User: Which surface of the outer-membrane lipoprotein LolB does this nanobody cover?

Target sequence: MGAALTTSCASTDPKSEQPVETLPRVPGGLVKWEAKGKASFTHQGATETARFHWARSTPQNDAITVSGPFSVNRQTIERWDDQLIWRDGEQVRPLSDLDPDSPALTALTAIPPEALGRWLLGAQPDSAAWVVDVTEWQAISPWQAPSRVTIRGSGLEIKVIISQWEFSPAP

Starting nanobody: QVQLVESGGGLVQAGGSLRLSCAASGFPVSKVVAAWYRQAPGKEREWVAAIFDFNSSTKYADSVKGRFTISRDNAKNTVYLQMNSLKPEDTAVYYCYVFGERSYWGQGTQVTVSA

Predicted complex (target, then binder):
Amino acid sequence: MGAALTTSCASTDPKSEQPVETLPRVPGGLVKWEAKGKASFTHQGATETARFHWARSTPQNDAITVSGPFSVNRQTIERWDDQLIWRDGEQVRPLSDLDPDSPALTALTAIPPEALGRWLLGAQPDSAAWVVDVTEWQAISPWQAPSRVTIRGSGLEIKVIISQWEFSPAP
Amino acid sequence: QVQLVESGGGLVQAGGSLRLSCAASGFPVSKVVAAWYRQAPGKEREWVAAIFDFNSSTKYADSVKGRFTISRDNAKNTVYLQMNSLKPEDTAVYYCYVFGERSYWGQGTQVTVSA
């Protein structure tokens, strides 16, 4: 009779390749992580794209390394609590000393980097002035974490693709 | 090879003072932001102070403002934390921290403030 044909395949491990949406979301308040990816910044019809590496090493310290399409001019924006620093080779200045002349600089002066980092983790803004939409999630065991995020507000549109996450192990 | 070595910790009575040192090697302290963090037993590591390389300005956590002073000596490649008017709640392991291509921590130095 045909009773042996059906059973073991379906019941042994139906969730061995679990859909991303079944994983718990990465904690929105995680304070140590790294992300790599690409972003586009659009303001007043001008669009700028960049590759990035974002490291949040402590609650007070971010480092966002940005490179253009050819990776020639690496620049870094560091956050130390509420102080932002721009670095370009040997040059170092407070970010507030720069005159924003690009969509990316305009976005970084309009959004506190501490808040932007939390939005990349899937947190929602506290203000109605910003709309944050996580349009795609990916599996980063044991969590799901954003892979695509769109941010709109203040005449800006920012599209972020996060290709790589590194998280500190949970305690 | 980057290395940070803290020293100067110890036991001190409340109201006393200590000066911590962080000797750096493998990079110039004049080219990075340097910071002190501390970790009390059973608590998360917390930021204490930073000194910036762009203008030597300093920034402090509210709990230590007016009592602690961060400084650096570029000739000795060393960062300092002068701690005055110490309180029992300042008891912690104090860590030197810098960020360049990656984060670097020292091994820590114990500060114990007795009542």

Reply: It covers a patch of strands and adjoining loops, where the target's hydrophobic Trp80, Ile85 and Val92 lie among charged residues such as Asp82, Arg87 and Glu90. All structures and outcomes here are computed predictions rather than measurements. Numbering is sequential along each chain and follows no antibody scheme.

User: The first step is p.Ser103Asn in CDR3, where the serine only grazes target Ser57. What happens?

Reply: It ranks better and becomes the working design. Asn103 hydrogen bonds to target Arg87, which its longer amide side chain may reach more easily. The pose also shifts: binder Val33 meets target Ile85, binder Tyr37 moves its hydrogen bond from target Thr58 to Trp80, and binder Asp53 loses its salt bridge with Arg87. The benefit may come from this whole rearrangement.

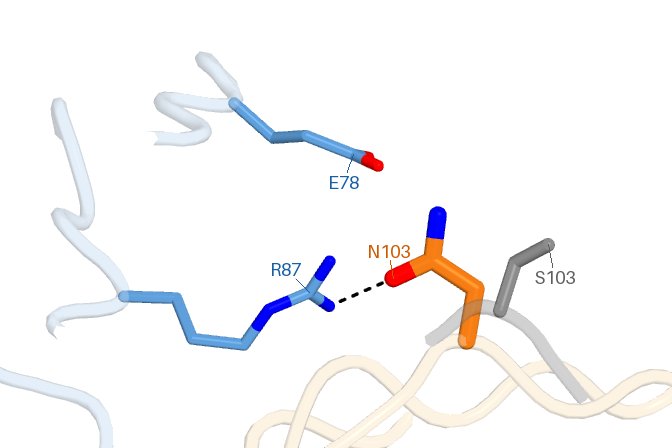
The p.Ser103Asn site with target Glu78 and Arg87, the old binder laid onto the new pose (old side chain gray, new one orange, target residues blue). Here and below, any dashes link polar atoms that lie close in one sampled model; the text follows the consensus of the predictions, so the two can differ.

User: In CDR2, Phe52 rests against target Trp80, Gln83 and Ile85. How does p.Phe52Leu fare?

Reply: It is expected to reduce affinity sharply, so Phe52 stays. No reliable pose emerges. Leucine is hydrophobic too, but probably cannot replace the broad face of an aromatic ring.

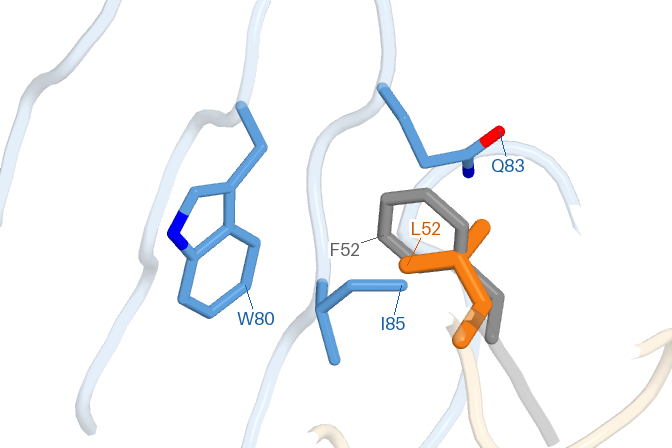
The p.Phe52Leu site with target Trp80, Gln83 and Ile85.

User: What about p.Phe99Leu in CDR3? That ring touches target Thr76, Glu78, Trp80, Ile85, Arg87 and Val92.

Reply: The variant ranks far worse and is set aside. Leu99 keeps just Glu78 and Trp80 of those partners, and the backbone of binder Gly100 loses its hydrogen bond to target Arg87. The smaller side chain seems unable to span the patch.

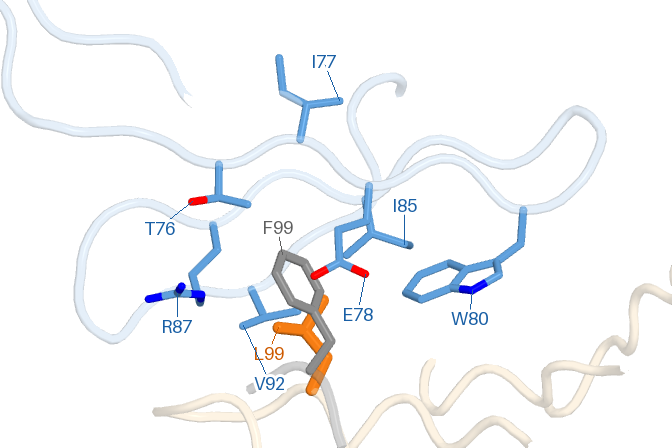
The p.Phe99Leu change among target Thr76, Glu78, Trp80, Ile85, Arg87 and Val92.

User: Asp53 in CDR2 now makes only faint contact with target Val92. What does p.Asp53Met do?

Reply: This change is expected to enhance affinity, and it joins Asn103 in the working design. Met53 lies against target Ile85, Val92 and Arg93. With the aspartate's salt bridge already gone, a flexible nonpolar chain probably suits this hydrophobic spot better than a charge does.

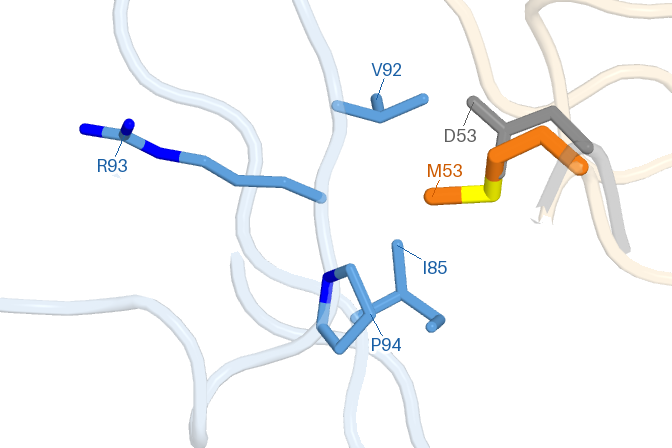
The p.Asp53Met site with target Ile85, Val92, Arg93 and Pro94.

User: Lys59 in CDR2 touches target Asp81 and Gln83 and forms a salt bridge with Asp82. How does p.Lys59Gln compare?

Reply: It ranks far worse than the working design, and the nanobody cannot be placed with confidence. Glutamine is polar but neutral, which suggests that this acidic target loop favors a positive partner.

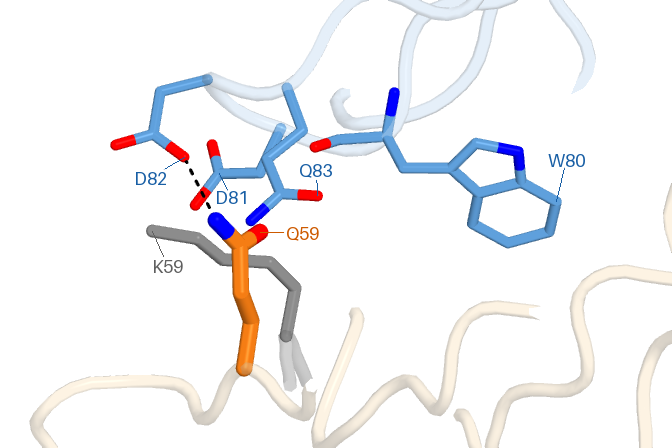
The p.Lys59Gln change beside target Trp80, Asp81, Asp82 and Gln83.

User: And p.Ala50Met, where the CDR2 alanine sits against target Trp80?

Reply: A large loss of affinity is predicted, so alanine stays. Met50 still touches Trp80, but the pose moves. Binder Tyr37 trades its hydrogen bond to Trp80 for bonds to target Thr58 and Gln60, while binder Val33 and Glu44 lose their packing against target Ile85 and Lys32, respectively. The extra bulk probably pushes the nanobody out of position.

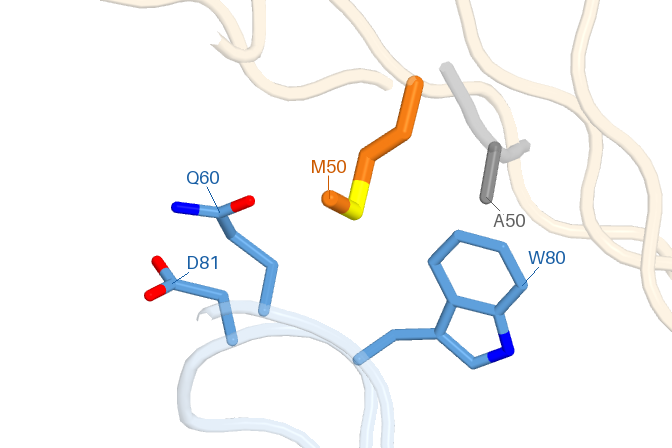
The p.Ala50Met site with target Gln60, Trp80 and Asp81.

User: Gly100 in CDR3 hydrogen bonds to target Arg87 through its backbone. What comes of p.Gly100Val?

Reply: This step ranks far worse and is dropped. Val100 has no lasting contact with the target. In the shifted pose, the backbone of binder Lys31 bonds to Arg87 instead, and binder Tyr37 returns to target Thr58. The loop may need a backbone shape that a branched residue adopts poorly.

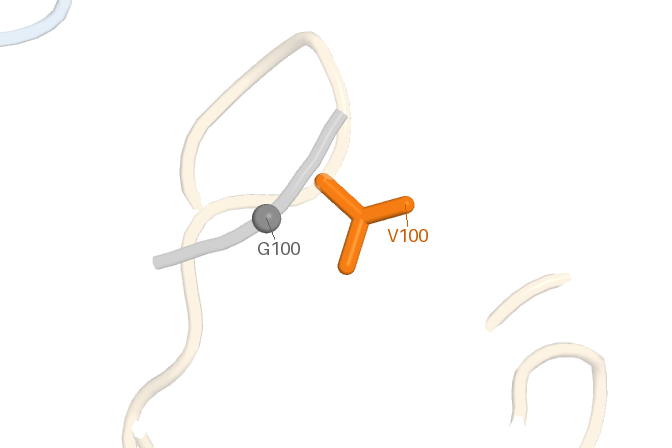
The p.Gly100Val site, the old binder laid onto the new pose, with no target residue near enough to draw.

User: With Met53 present, what does p.Phe99Leu do? The ring still touches target Thr76, Glu78, Trp80, Ile85, Arg87 and Val92.

Reply: It ranks worse, so Phe99 remains. Leu99 reaches target Glu78, Trp80 and Ile85, but binder Gly100 and Asn103 both lose their hydrogen bonds to Arg87. In both backgrounds, the ring appears to cover the patch and help position CDR3.

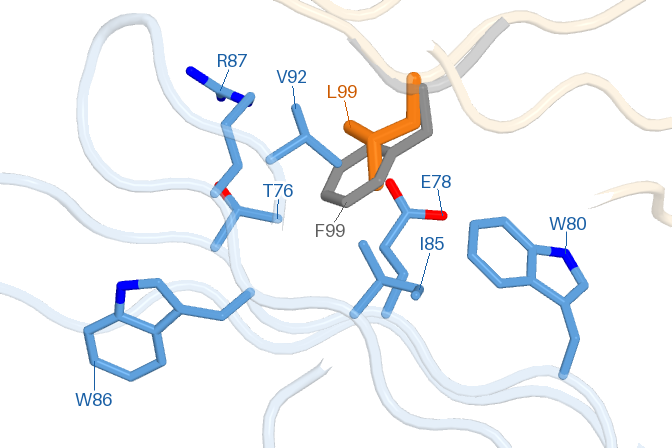
The p.Phe99Leu site with target Thr76, Glu78, Trp80, Ile85, Trp86, Arg87 and Val92.

User: Phe54 in CDR2 leans on target Gln83 and Pro94. What is the outcome of p.Phe54Ser?

Reply: Serine is expected to reduce affinity greatly and is not kept. The prediction settles on no dependable pose. A small polar group presumably cannot supply the packing that a ring offers against proline.

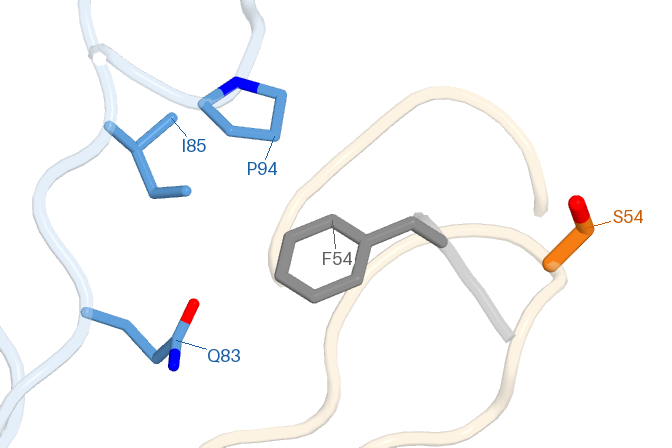
The p.Phe54Ser variant laid onto the earlier pose, with target Gln83, Ile85 and Pro94.

User: Back at binder Gly100, with its backbone bond to target Arg87, how does p.Gly100Tyr do?

Reply: It ranks worse, and glycine stays. Tyr100 finds no steady partner, and the pose shifts much as it does with valine. Since two quite different side chains both lose the bond, glycine's small size or backbone freedom is probably what matters.

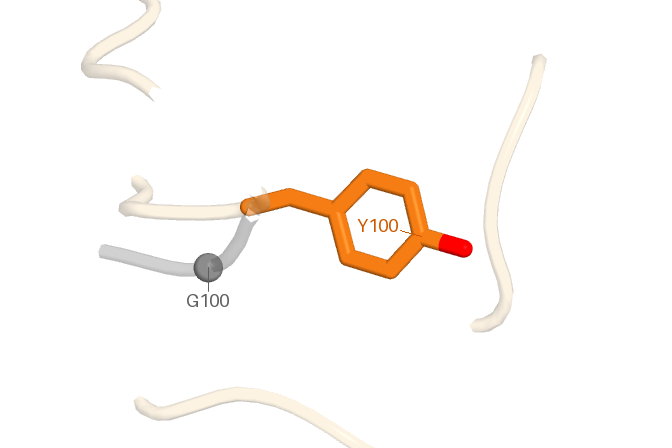
The p.Gly100Tyr site, the old binder laid onto the new pose, with no target residue within drawing range.

User: Tyr97 in CDR3 contacts target Glu78 and Trp80 and hydrogen bonds to that glutamate. What follows from p.Tyr97Thr?

Reply: The design ranks far worse, so the change is discarded. Thr97 makes no stable target contact, and the pose moves, breaking the hydrogen bond from binder Tyr37 to target Trp80 and the salt bridge from binder Glu44 to target Lys32. Threonine has a hydroxyl too, but is likely too short to reach.

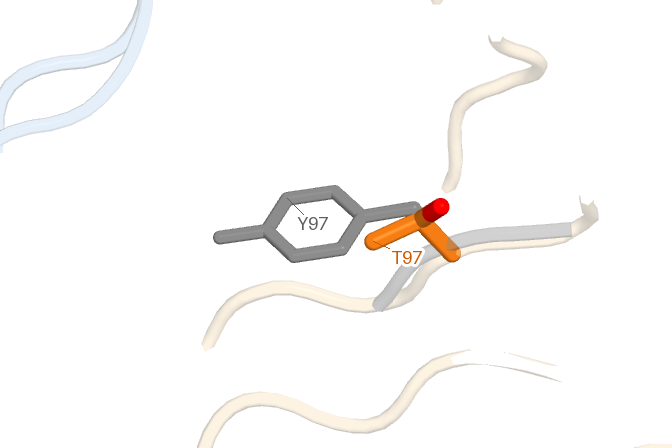
The p.Tyr97Thr site, the old binder laid onto the new pose, with no target residue close enough to show.

User: What if p.Phe54Gly replaces the CDR2 ring that meets target Gln83 and Pro94?

Reply: Predicted affinity falls steeply, and Phe54 is retained. As with serine, there is no trustworthy pose. Glycine may also loosen the loop, but the missing ring is the simplest explanation for both results.

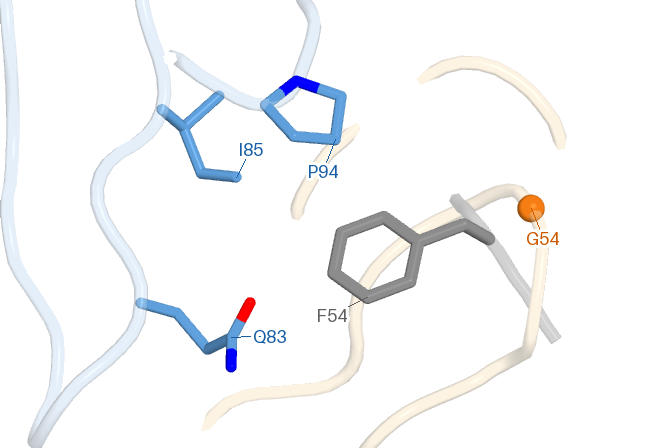
The p.Phe54Gly variant laid onto the earlier pose, with target Gln83, Ile85 and Pro94.

User: In CDR1, Val33 touches target Trp80 and Ile85. How does p.Val33Asp rank?

Reply: Far worse, leaving the working design as it is. No convincing placement is found. Burying a carboxylate against these hydrophobic side chains would probably strip away its water with little in return.

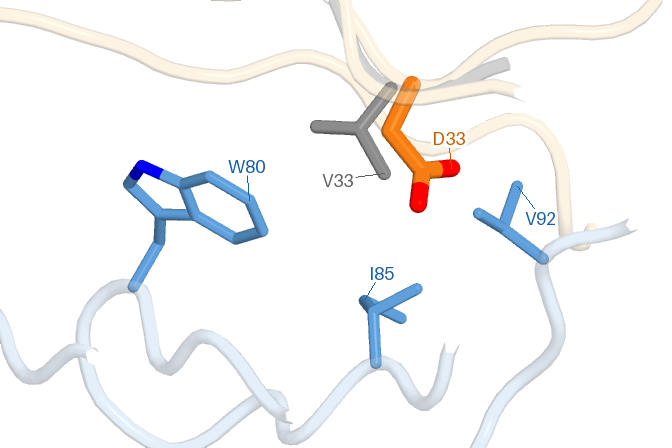
The p.Val33Asp variant laid onto the earlier pose, with target Trp80, Ile85 and Val92.

User: Glu101 in CDR3 lies against target Glu90. What does p.Glu101Tyr bring?

Reply: It is expected to reduce affinity substantially, so Glu101 stays. The variant's pose is uncertain, and the contacts do not explain the result, since removing one of two neighboring negative charges would seem helpful.

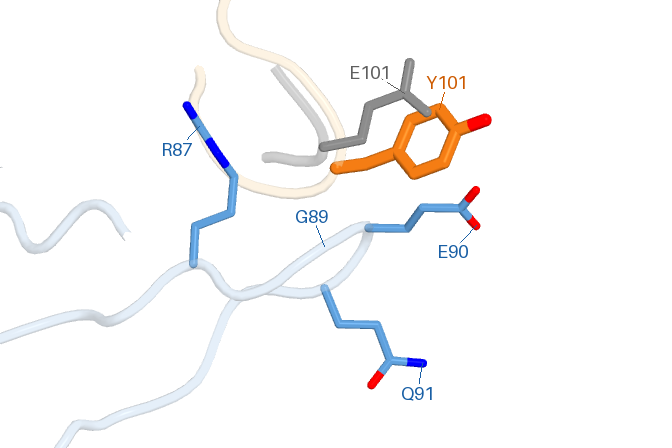
The p.Glu101Tyr variant laid onto the earlier pose, with target Arg87, Gly89, Glu90 and Gln91.

User: Met53 in CDR2 contacts target Ile85, Val92 and Arg93. What about p.Met53Pro?

Reply: That step ranks far worse and is not carried forward. Pro53 keeps Ile85 and Val92 but loses Arg93, and the pose shifts, parting binder Val33 from target Ile85 and undoing the bond from binder Tyr37 to target Trp80. Proline's shorter reach or rigid backbone may be responsible.

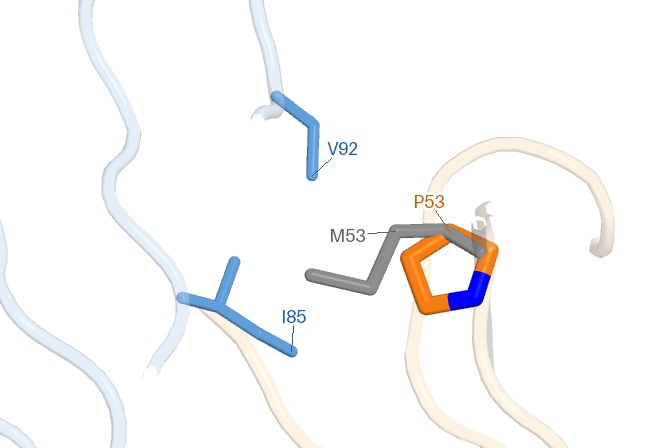
The p.Met53Pro site with target Ile85 and Val92, the old binder laid onto the new pose.

User: Which design comes out best overall?

Reply: The one carrying p.Asp53Met/p.Ser103Asn. It ranks far better than the starting nanobody, and its interface is predicted with confidence.

Final sequence: QVQLVESGGGLVQAGGSLRLSCAASGFPVSKVVAAWYRQAPGKEREWVAAIFMFNSSTKYADSVKGRFTISRDNAKNTVYLQMNSLKPEDTAVYYCYVFGERNYWGQGTQVTVSA

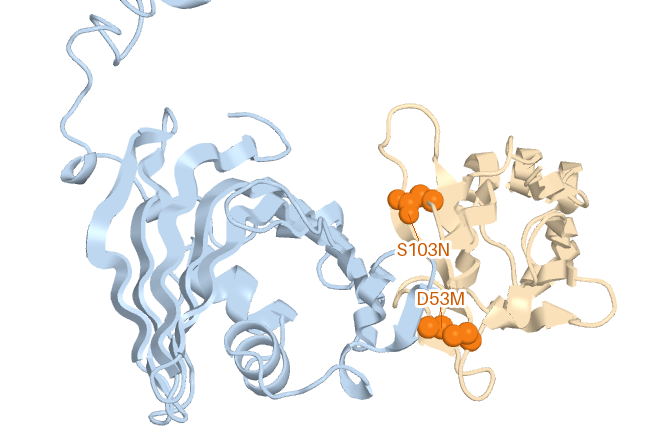
The whole final complex, target pale blue and binder pale orange, with the side chains from p.Asp53Met/p.Ser103Asn as orange spheres.

User: So what does this target want from a binder?

Reply: The predictions favor hydrophobic cover over target Trp80, Ile85, Val92 and Pro94. On the binder, that means aromatic rings at Phe52, Phe54, Tyr97 and Phe99, a compact nonpolar Val33, a small Ala50 and a flexible nonpolar Met53.

Around that core, they favor matched polar partners: a positive binder Lys59 for target Asp82, the binder's Tyr97 hydroxyl for target Glu78, and binder Asn103 together with the Gly100 backbone for target Arg87. Binder Glu101 is preferred over tyrosine for unclear reasons. Framework residues Tyr37, Glu44, Trp47, Tyr60 and Asp62 also touch the target, though no step tests them.

On the binder, the predictions argue against shrinking the aromatic residues, neutralizing Lys59, adding bulk at Ala50 or Gly100, placing an acid at position 33, or putting proline at position 53.